# Designing a minibinder against a cyanobacterial hydrogenase maturation protease

This site on a hydrogenase maturation protease from Cyanophyceae places acidic side chains close to proline, leucine, isoleucine and tyrosine on a mostly helical surface. Covering nonpolar groups is generally favorable, but stripping water from carboxylates is costly, and a binder here has to reconcile the two.

Target sequence: MFERSKILIIGYGNTLRGDDGVGYKIAEMIEQWNLDNITSIAVHQLTPDLADKIAQSDTVFFIDAIPIHDINTANIQIKTLSINEKINNLAHHNNPEQLLYLTAAIYQKFPIAYWILVPALNFNFSEEFSLITQNHVNLTLEKIKNMLSIK

Starting binder, 76 residues: MTKEEVKEIALYRLYLGAGVIKFLLDEAEMKIKEAKTDPKVTFEKALRDLKEIARKIKKFSDIMEEVIDEARKAMQ

Backbone model:
């Protein structure tokens, strides 16, 4: 029998730095969906030990914040990641491409990978920016649901 | 695949796996130092964190054993 696709969500960012925490928060929200085929992990930074969980997935989503200065031009970006030629700095597993390379090299596994960049406002923005940040969070959740065909 | 290629691939995979274990050992050392010096870190929290690190080290050790077994089979 076919099993359903195994989905891994990794939301990352430093919640102590205000504007970096949106990926972390989105992963926490997705964890509350309680879907058997989705594992959602919130971390402050990407680390090389995540390669084990990535290797066990069919599809991985990396959810990160991108700082913005002008809310009128900010859009949620979704990039399909591919493994480029060797990235040789093992000490810096702080981006998704390096982590995918590590996963391929150690496990010989190649999940489909997406990088979702969520606009996030700096600290000291008004409550109006808080509403716009929340709107981007909600839009991101809807985009992920649509990509995964969740109703 | 030649025997030289099997050797190079296997050694590189083992090198990367060992690198992850080294990272995890450094994390464990940091957690131990924090448990000794930071009054906000309870002994129970330190034990939970160290147990998780130990479990991850075991997983990466297991994949290294699998790499070794695969390489030995490929050399036959």
């Amino acid at each position: 029998m076919f099993e359903r696709s195994k989905i891994l969500i990794i939301g990352y960012g430093n919640t102590l730095r205000g504007d970096d925490g949106v990926g972390y928060k989105i992963a926490e929200m997705i964890e509350q969906w309680n879907l058997d085929n989705i594992t959602s992990i919130a971390v402050h930074q990407l680390t090389p030990d995540l390669a084990d969980k990535i290797a066990q997935s069919d599809t991985v989503f990396f959810i990160d914040a991108i700082p913005i200065h002008d809310i009128n031009t900010a859009n949620i970006q979704i990039k399909t990641l591919s493994i480029n030629e060797k990235i040789n700095n093992l000490a810096h597993h702080n981006n998704p491409e390096q982590l995918l390379y590590l996963t391929a090299a150690i496990y010989q596994k190649f999940p489909i990978a997406y990088w979702i960049l969520v606009p996030a406002l700096n600290f000291n923005f008004s409550e109006e920016f808080s509403l716009i940040t929340q709107n981007h969070v909600n839009l991101t959740l809807e985009k992920i649901k649509n990509m995964l065909s969740i109703k | 695949m030649t025997k030289e290629e099997v050797k190079e691939i296997a050694l590189y995979r083992l090198y990367l796996g060992a690198g992850v274990i080294k990272f995890l050992l450094d994390e464990a050392e940091m957690k131990i130092k924090e448990a000794k010096t930071d009054p906000k870190v309870t002994f129970e929290k330190a034990l939970r964190d160290l147990k998780e690190i130990a479990r991850k080290i075991k997983k990466f050790s297991d994949i290294m054993e699998e790499v070794i077994d695969e390489a030995r089979k490929a050399m036959q």

Nothing here is measured: all structures and outcomes are computed predictions. Each trial mutates the parent sequence, meaning the best design so far, and is compared with it.

## Trial 1: R13->H + K59->F

If the binder undergoes R13->H + K59->F, its complex with the target is predicted to form far less readily. In the parent sequence, R13 on helix 1 hydrogen-bonds to the backbone of target I106 and rests against Q108, while K59 on helix 2 forms a salt bridge with target D52. The variant has no reliable pose, and the effects of the two mutations cannot be separated. Neither is kept.

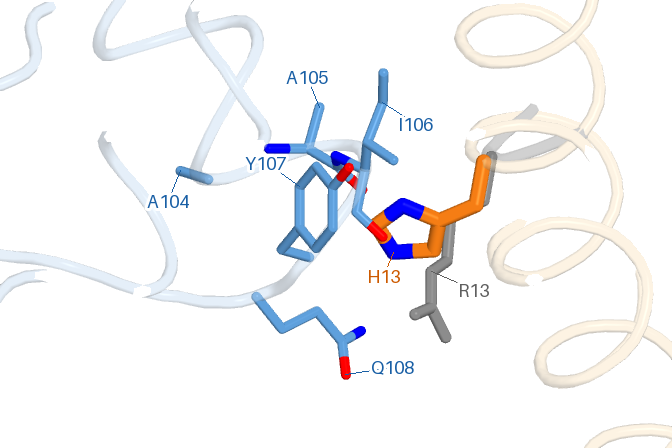
R13->H overlaid on the parent pose near target I106 and Q108, with the old side chain gray, the new one orange and target residues blue. Throughout, dashed lines are the polar contacts of just the one model drawn; the text goes by what most predictions agree on, which may be fewer bonds.

## Trial 2: V20->S

Bottom line on V20->S: much poorer predicted binding. V20 on helix 1 sits against target P48 and D49, and the serine variant cannot be placed with confidence. A small hydroxyl side chain is probably a poor cover for the proline ring, so valine stays.

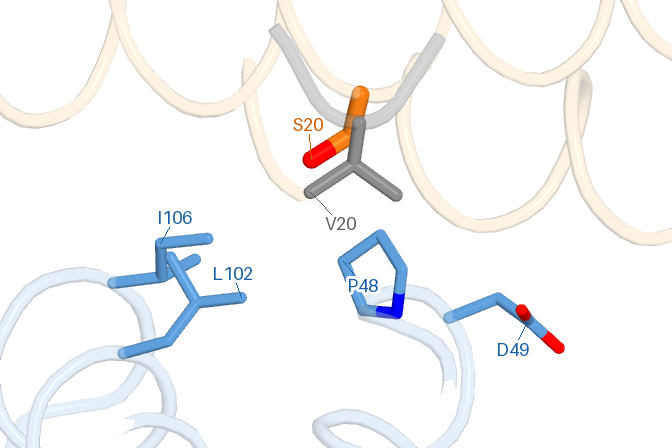
V20->S overlaid on the parent pose, with target P48, D49, L102 and I106.

## Trial 3: Y12->W + K56->L

Predicted binding to the target, given Y12->W + K56->L, stays about level. On helix 1, W12 keeps the tyrosine's hydrogen bond to target Y101 and adds packing against it. On helix 2, L56 trades the lysine's packing and salt bridge with target D49 for contact with D52. Binder R13 also gains a hydrogen bond to the backbone of target A105, and binder F23 reaches target D49. Gains and losses may cancel, and the parent sequence stands.

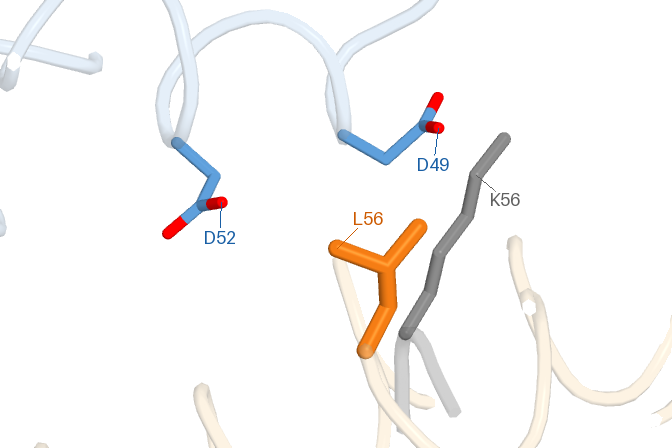
K56->L with target D49 and D52.

## Trial 4: R13->F

With R13->F, the binder is predicted to rank far below the parent sequence. Phenylalanine cannot replace arginine's hydrogen bond to the backbone of target I106, which may be why no dependable pose emerges. Arginine is retained.

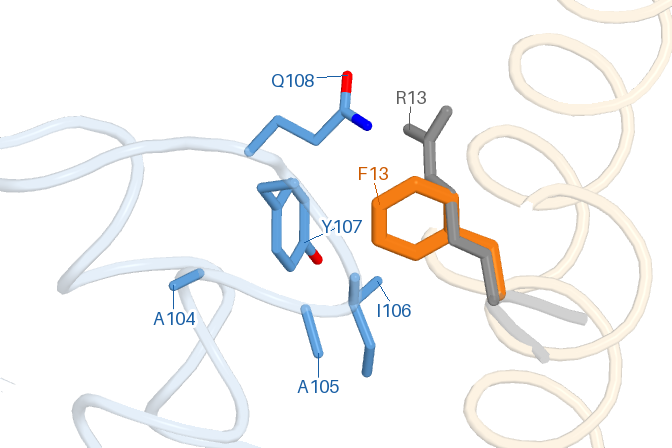
R13->F overlaid on the parent pose, with target A104 through Q108.

## Trial 5: F60->N + I63->K

The F60->N + I63->K form is predicted to grip the target less tightly. On helix 2, F60 lies against target D49, D52 and Y107, and I63 against target I106 and Y107. The variant's placement is uncertain. Making this nonpolar face polar is a plausible cause, though either mutation could be responsible, and both are dropped.

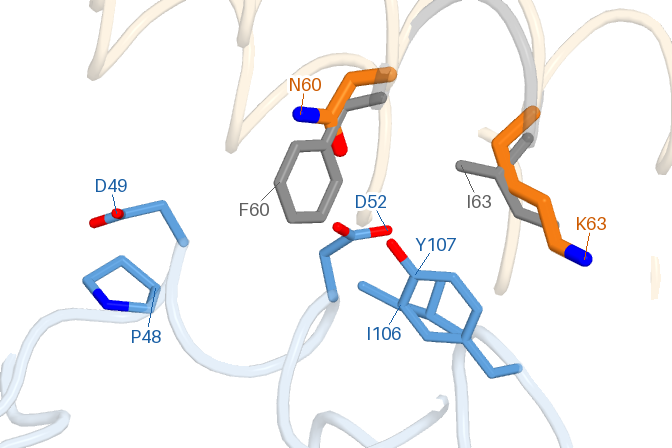
F60->N + I63->K overlaid on the parent pose, with target D49, D52, I106 and Y107.

## Trial 6: Y15->K

If the binder undergoes Y15->K, the complex is expected to form more readily. Y15 on helix 1 touches target L90, whereas K15 makes no lasting contact with the target, so the contacts do not explain the gain. K15 joins the parent sequence.

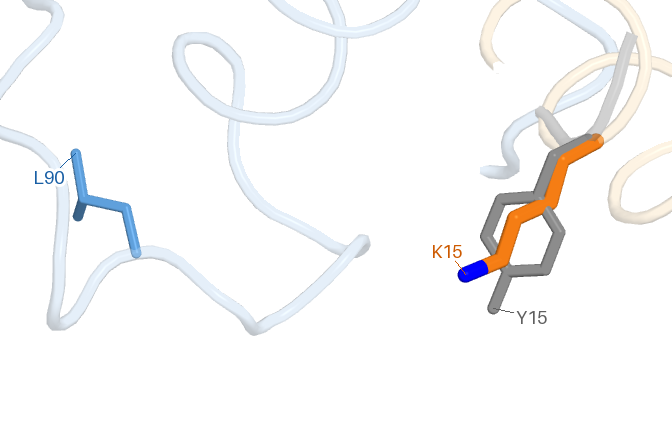
Y15->K with target L90.

## Trial 7: F23->I

Bottom line on F23->I: much poorer computed binding. The F23 ring on helix 1 covers target T47 and P48, and the variant finds no convincing pose. Isoleucine is also nonpolar, which suggests that reach and shape matter here. F23 stays.

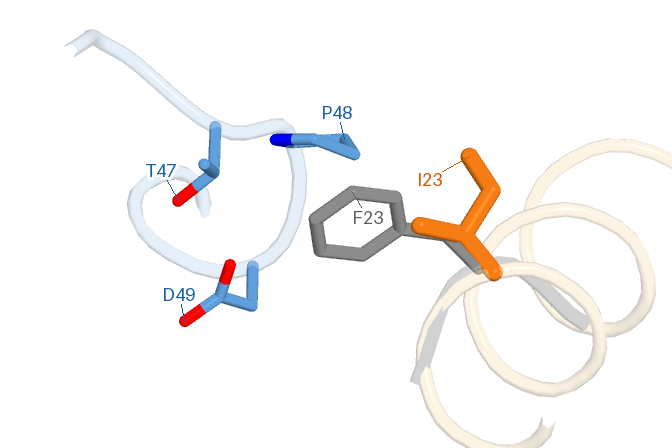
F23->I overlaid on the parent pose, with target T47, P48 and D49.

## Trial 8: R13->Y

Predicted binding, given R13->Y, drops sharply. The variant has no trustworthy pose. Tyrosine can donate a hydrogen bond, but its rigid ring probably cannot present the donor to the backbone of target I106 as flexible arginine does, and it also lacks the charge. R13 remains.

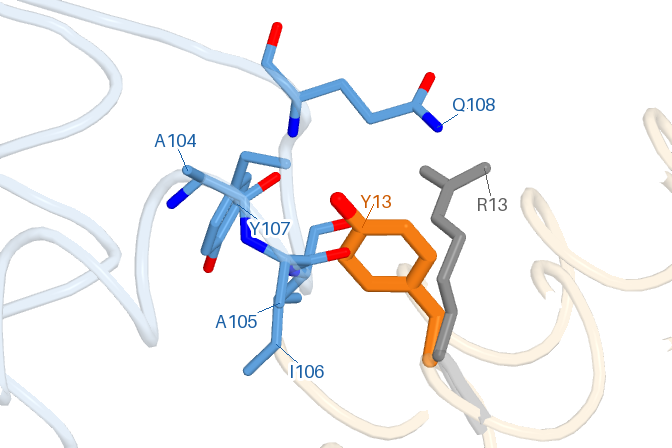
R13->Y overlaid on the parent pose, with target A104 through Q108.

## Trial 9: L24->N

With L24->N, the binder is expected to rank far below the parent sequence. L24 on helix 1 leans on target D49, and the asparagine variant cannot be reliably positioned. Although its neighbor is acidic, this position seems to need nonpolar packing, and asparagine may also weaken the helix. Leucine is kept.

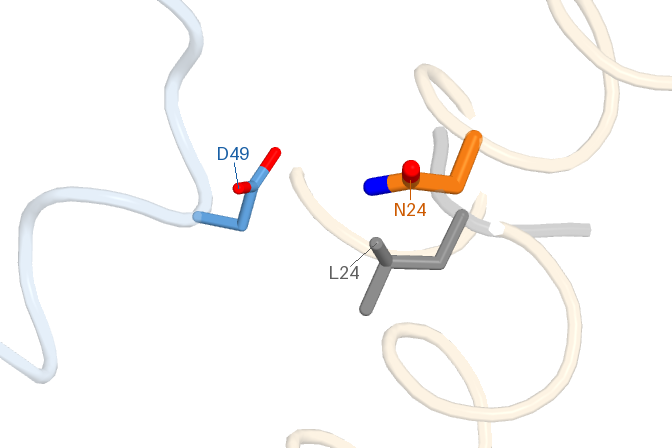
L24->N with target D49.

## Trial 10: L16->A + F60->L

The L16->A + F60->L form is modelled to grip the target about as tightly as the parent sequence. On helix 1, A16 keeps leucine's contact with target I106 but exchanges L102 for L90. Binder L60 meets target I106 in place of D49, D52 and Y107.

Elsewhere, binder R13 adds a hydrogen bond to the backbone of target A105, and packing against target D49 is gained by binder F23 and lost by binder K56. The interface appears to resettle around the smaller side chains. Neither mutation is carried forward.

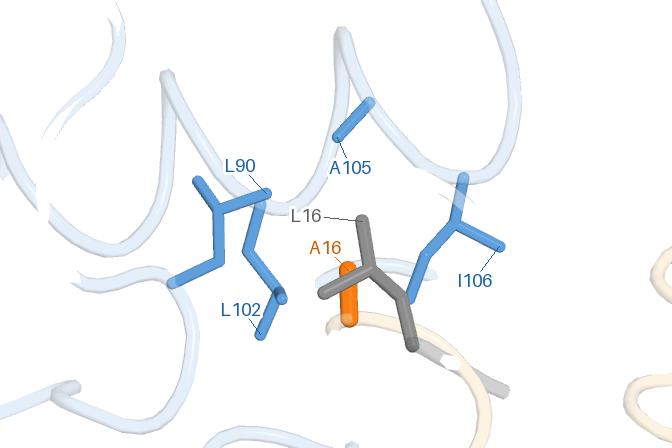
L16->A with target L90, L102, A105 and I106.

## Trial 11: Y12->L + G17->I

If the binder undergoes Y12->L + G17->I, the complex is predicted to form more readily. G17 on helix 1 only grazes target I106, whereas I17 packs against it. L12 gives up the hydrogen bond to target Y101 and has no stable partner. Binder F60 also loses target Y107, and binder I63 loses target I106.

The new nonpolar contact, or a steadier helix without glycine, could explain the gain, but neither mutation is tested alone. Both enter the parent sequence.

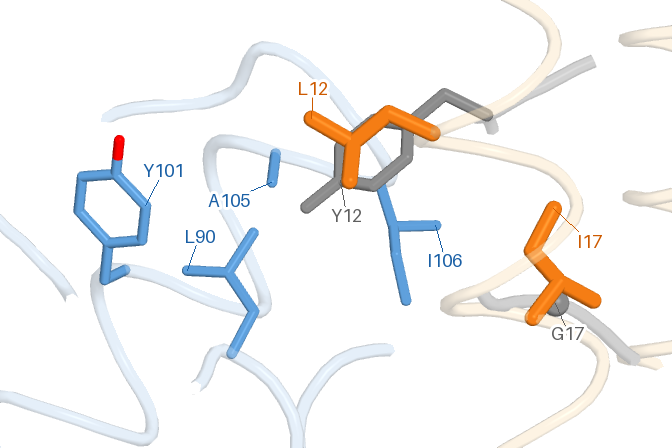
Y12->L + G17->I with target L90, Y101, A105 and I106.

## Trial 12: I63->L

Bottom line on I63->L: improved predicted binding. Both side chains rest on target Y107, so the contacts offer no explanation. Leucine may fit the ring better or favor the helix more than β-branched isoleucine does. L63 is carried forward.

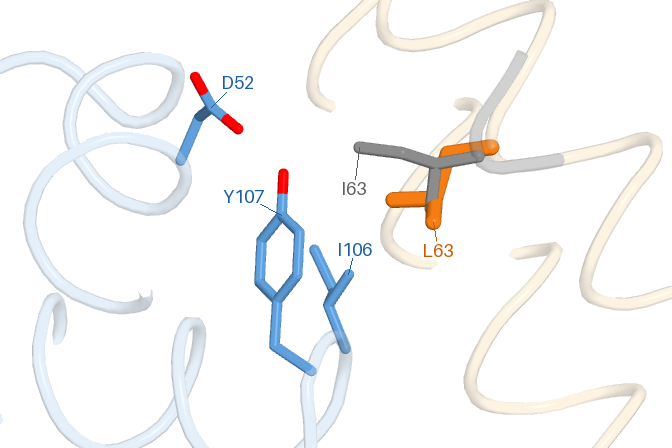
I63->L with target D52, I106 and Y107.

## Trial 13: F23->M

Computed binding, given F23->M, drops steeply. M23 retains target P48 but touches D49 in place of T47. Together with the isoleucine result, this suggests that the T47 and P48 surface suits a broad, flat ring better than an aliphatic chain. The parent sequence keeps F23.

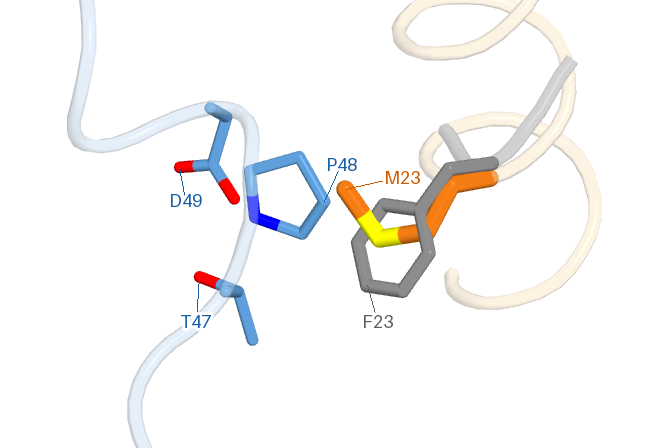
F23->M with target T47, P48 and D49.

## Trial 14: F60->Y

With F60->Y, the binder is predicted to rank below the parent sequence. Y60 preserves the packing against target D49 and D52, hydrogen-bonds to their backbone and reaches target Y107. These additions may not repay the cost of removing water from the hydroxyl and fitting it against the target helix. F60 stays.

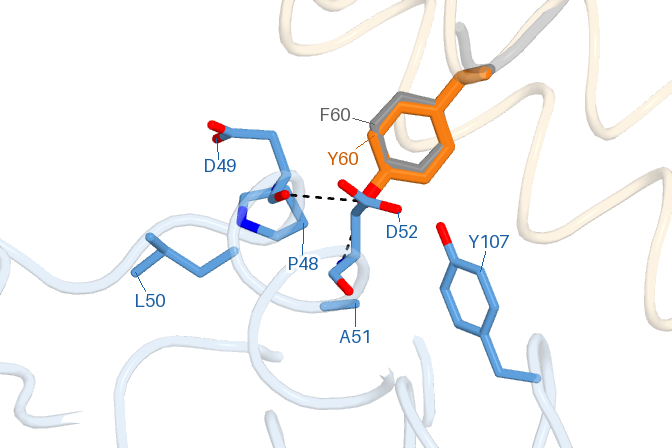
F60->Y with target P48 through D52 and Y107.

## Trial 15: K56->F

The K56->F form is expected to grip the target far less tightly. F56 loses the packing and salt bridge with target D49 and lies against D52. Leucine makes the same exchange in trial 3 with no net penalty, so the lost salt bridge may be only part of the cause. The ring may fit poorly, or the accompanying W12 and different parent sequence may cushion the earlier loss. K56 is retained.

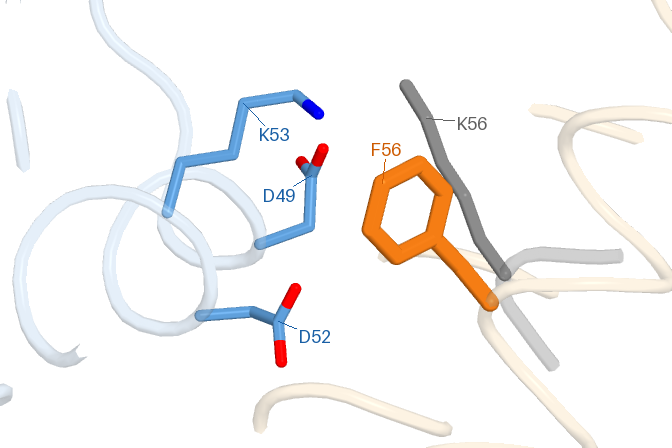
K56->F with target D49, D52 and K53.

## Trial 16: L16->F

If the binder undergoes L16->F, the complex is predicted to form less readily. L16 contacts target L102 and I106, and F16 extends this to L90, Y101 and A105. Since alanine is tolerated alongside L60 in trial 10, the wider contact may reflect crowding. Leucine remains.

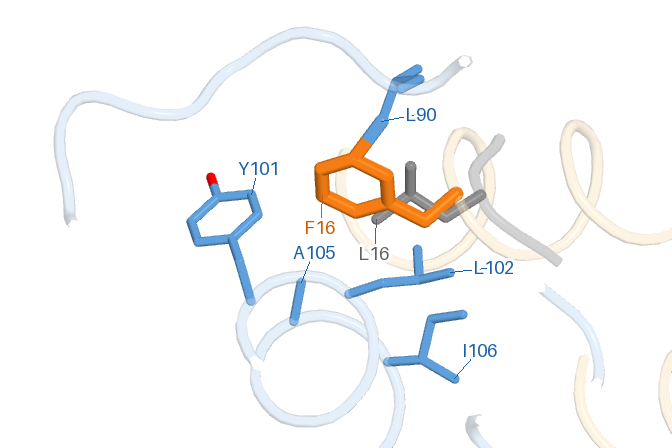
L16->F with target L90, Y101, L102, A105 and I106.

## Trial 17: E29->R + E44->K

Bottom line on E29->R + E44->K: predicted binding is essentially unaffected. Binder positions 29 on helix 1 and 44 on helix 2 make no persistent target contact before or after. Positive charge at these positions appears to add little, and the mutations are not kept.

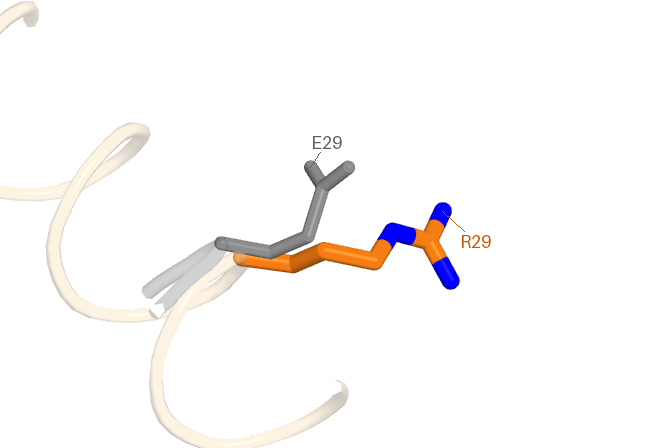
E29->R, with no target residue near enough to be drawn.

## The final design

The best design comes from trial 12 and carries Y12->L + Y15->K + G17->I + I63->L. It is predicted to bind far better than the start, with a confidently modelled interface.

Final sequence: MTKEEVKEIALLRLKLIAGVIKFLLDEAEMKIKEAKTDPKVTFEKALRDLKEIARKIKKFSDLMEEVIDEARKAMQ

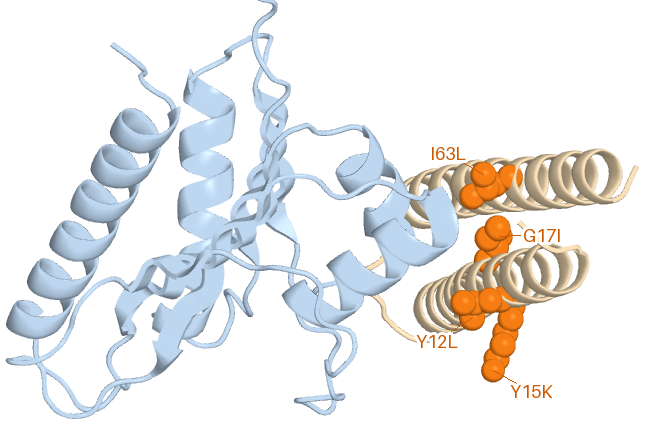
The whole final complex, with the target pale blue, the binder pale orange and side chains that differ from the start as orange spheres.

## What this target wants from a binder

On binder helix 1, the predictions favor arginine at 13 to hydrogen-bond to the backbone of target I106, and aliphatic L16 and I17 against that same residue. Binder V20, F23 and L24 supply nonpolar cover for target T47 through D49. Positions 12 and 15 need no direct contact, and leucine and lysine serve there.

On binder helix 2, they favor nonpolar F60 against target D49 and D52, and leucine at 63 against target Y107. Binder K56 and K59 pair with target D49 and D52 respectively, though the separate value of each salt bridge is uncertain.

The predictions argue against aromatic replacements at binder position 13, small polar residues at 20 or 24, and aliphatic substitutes for F23. They also disfavor phenylalanine at 16 or 56 and tyrosine at 60, even where the larger side chain touches more of the target.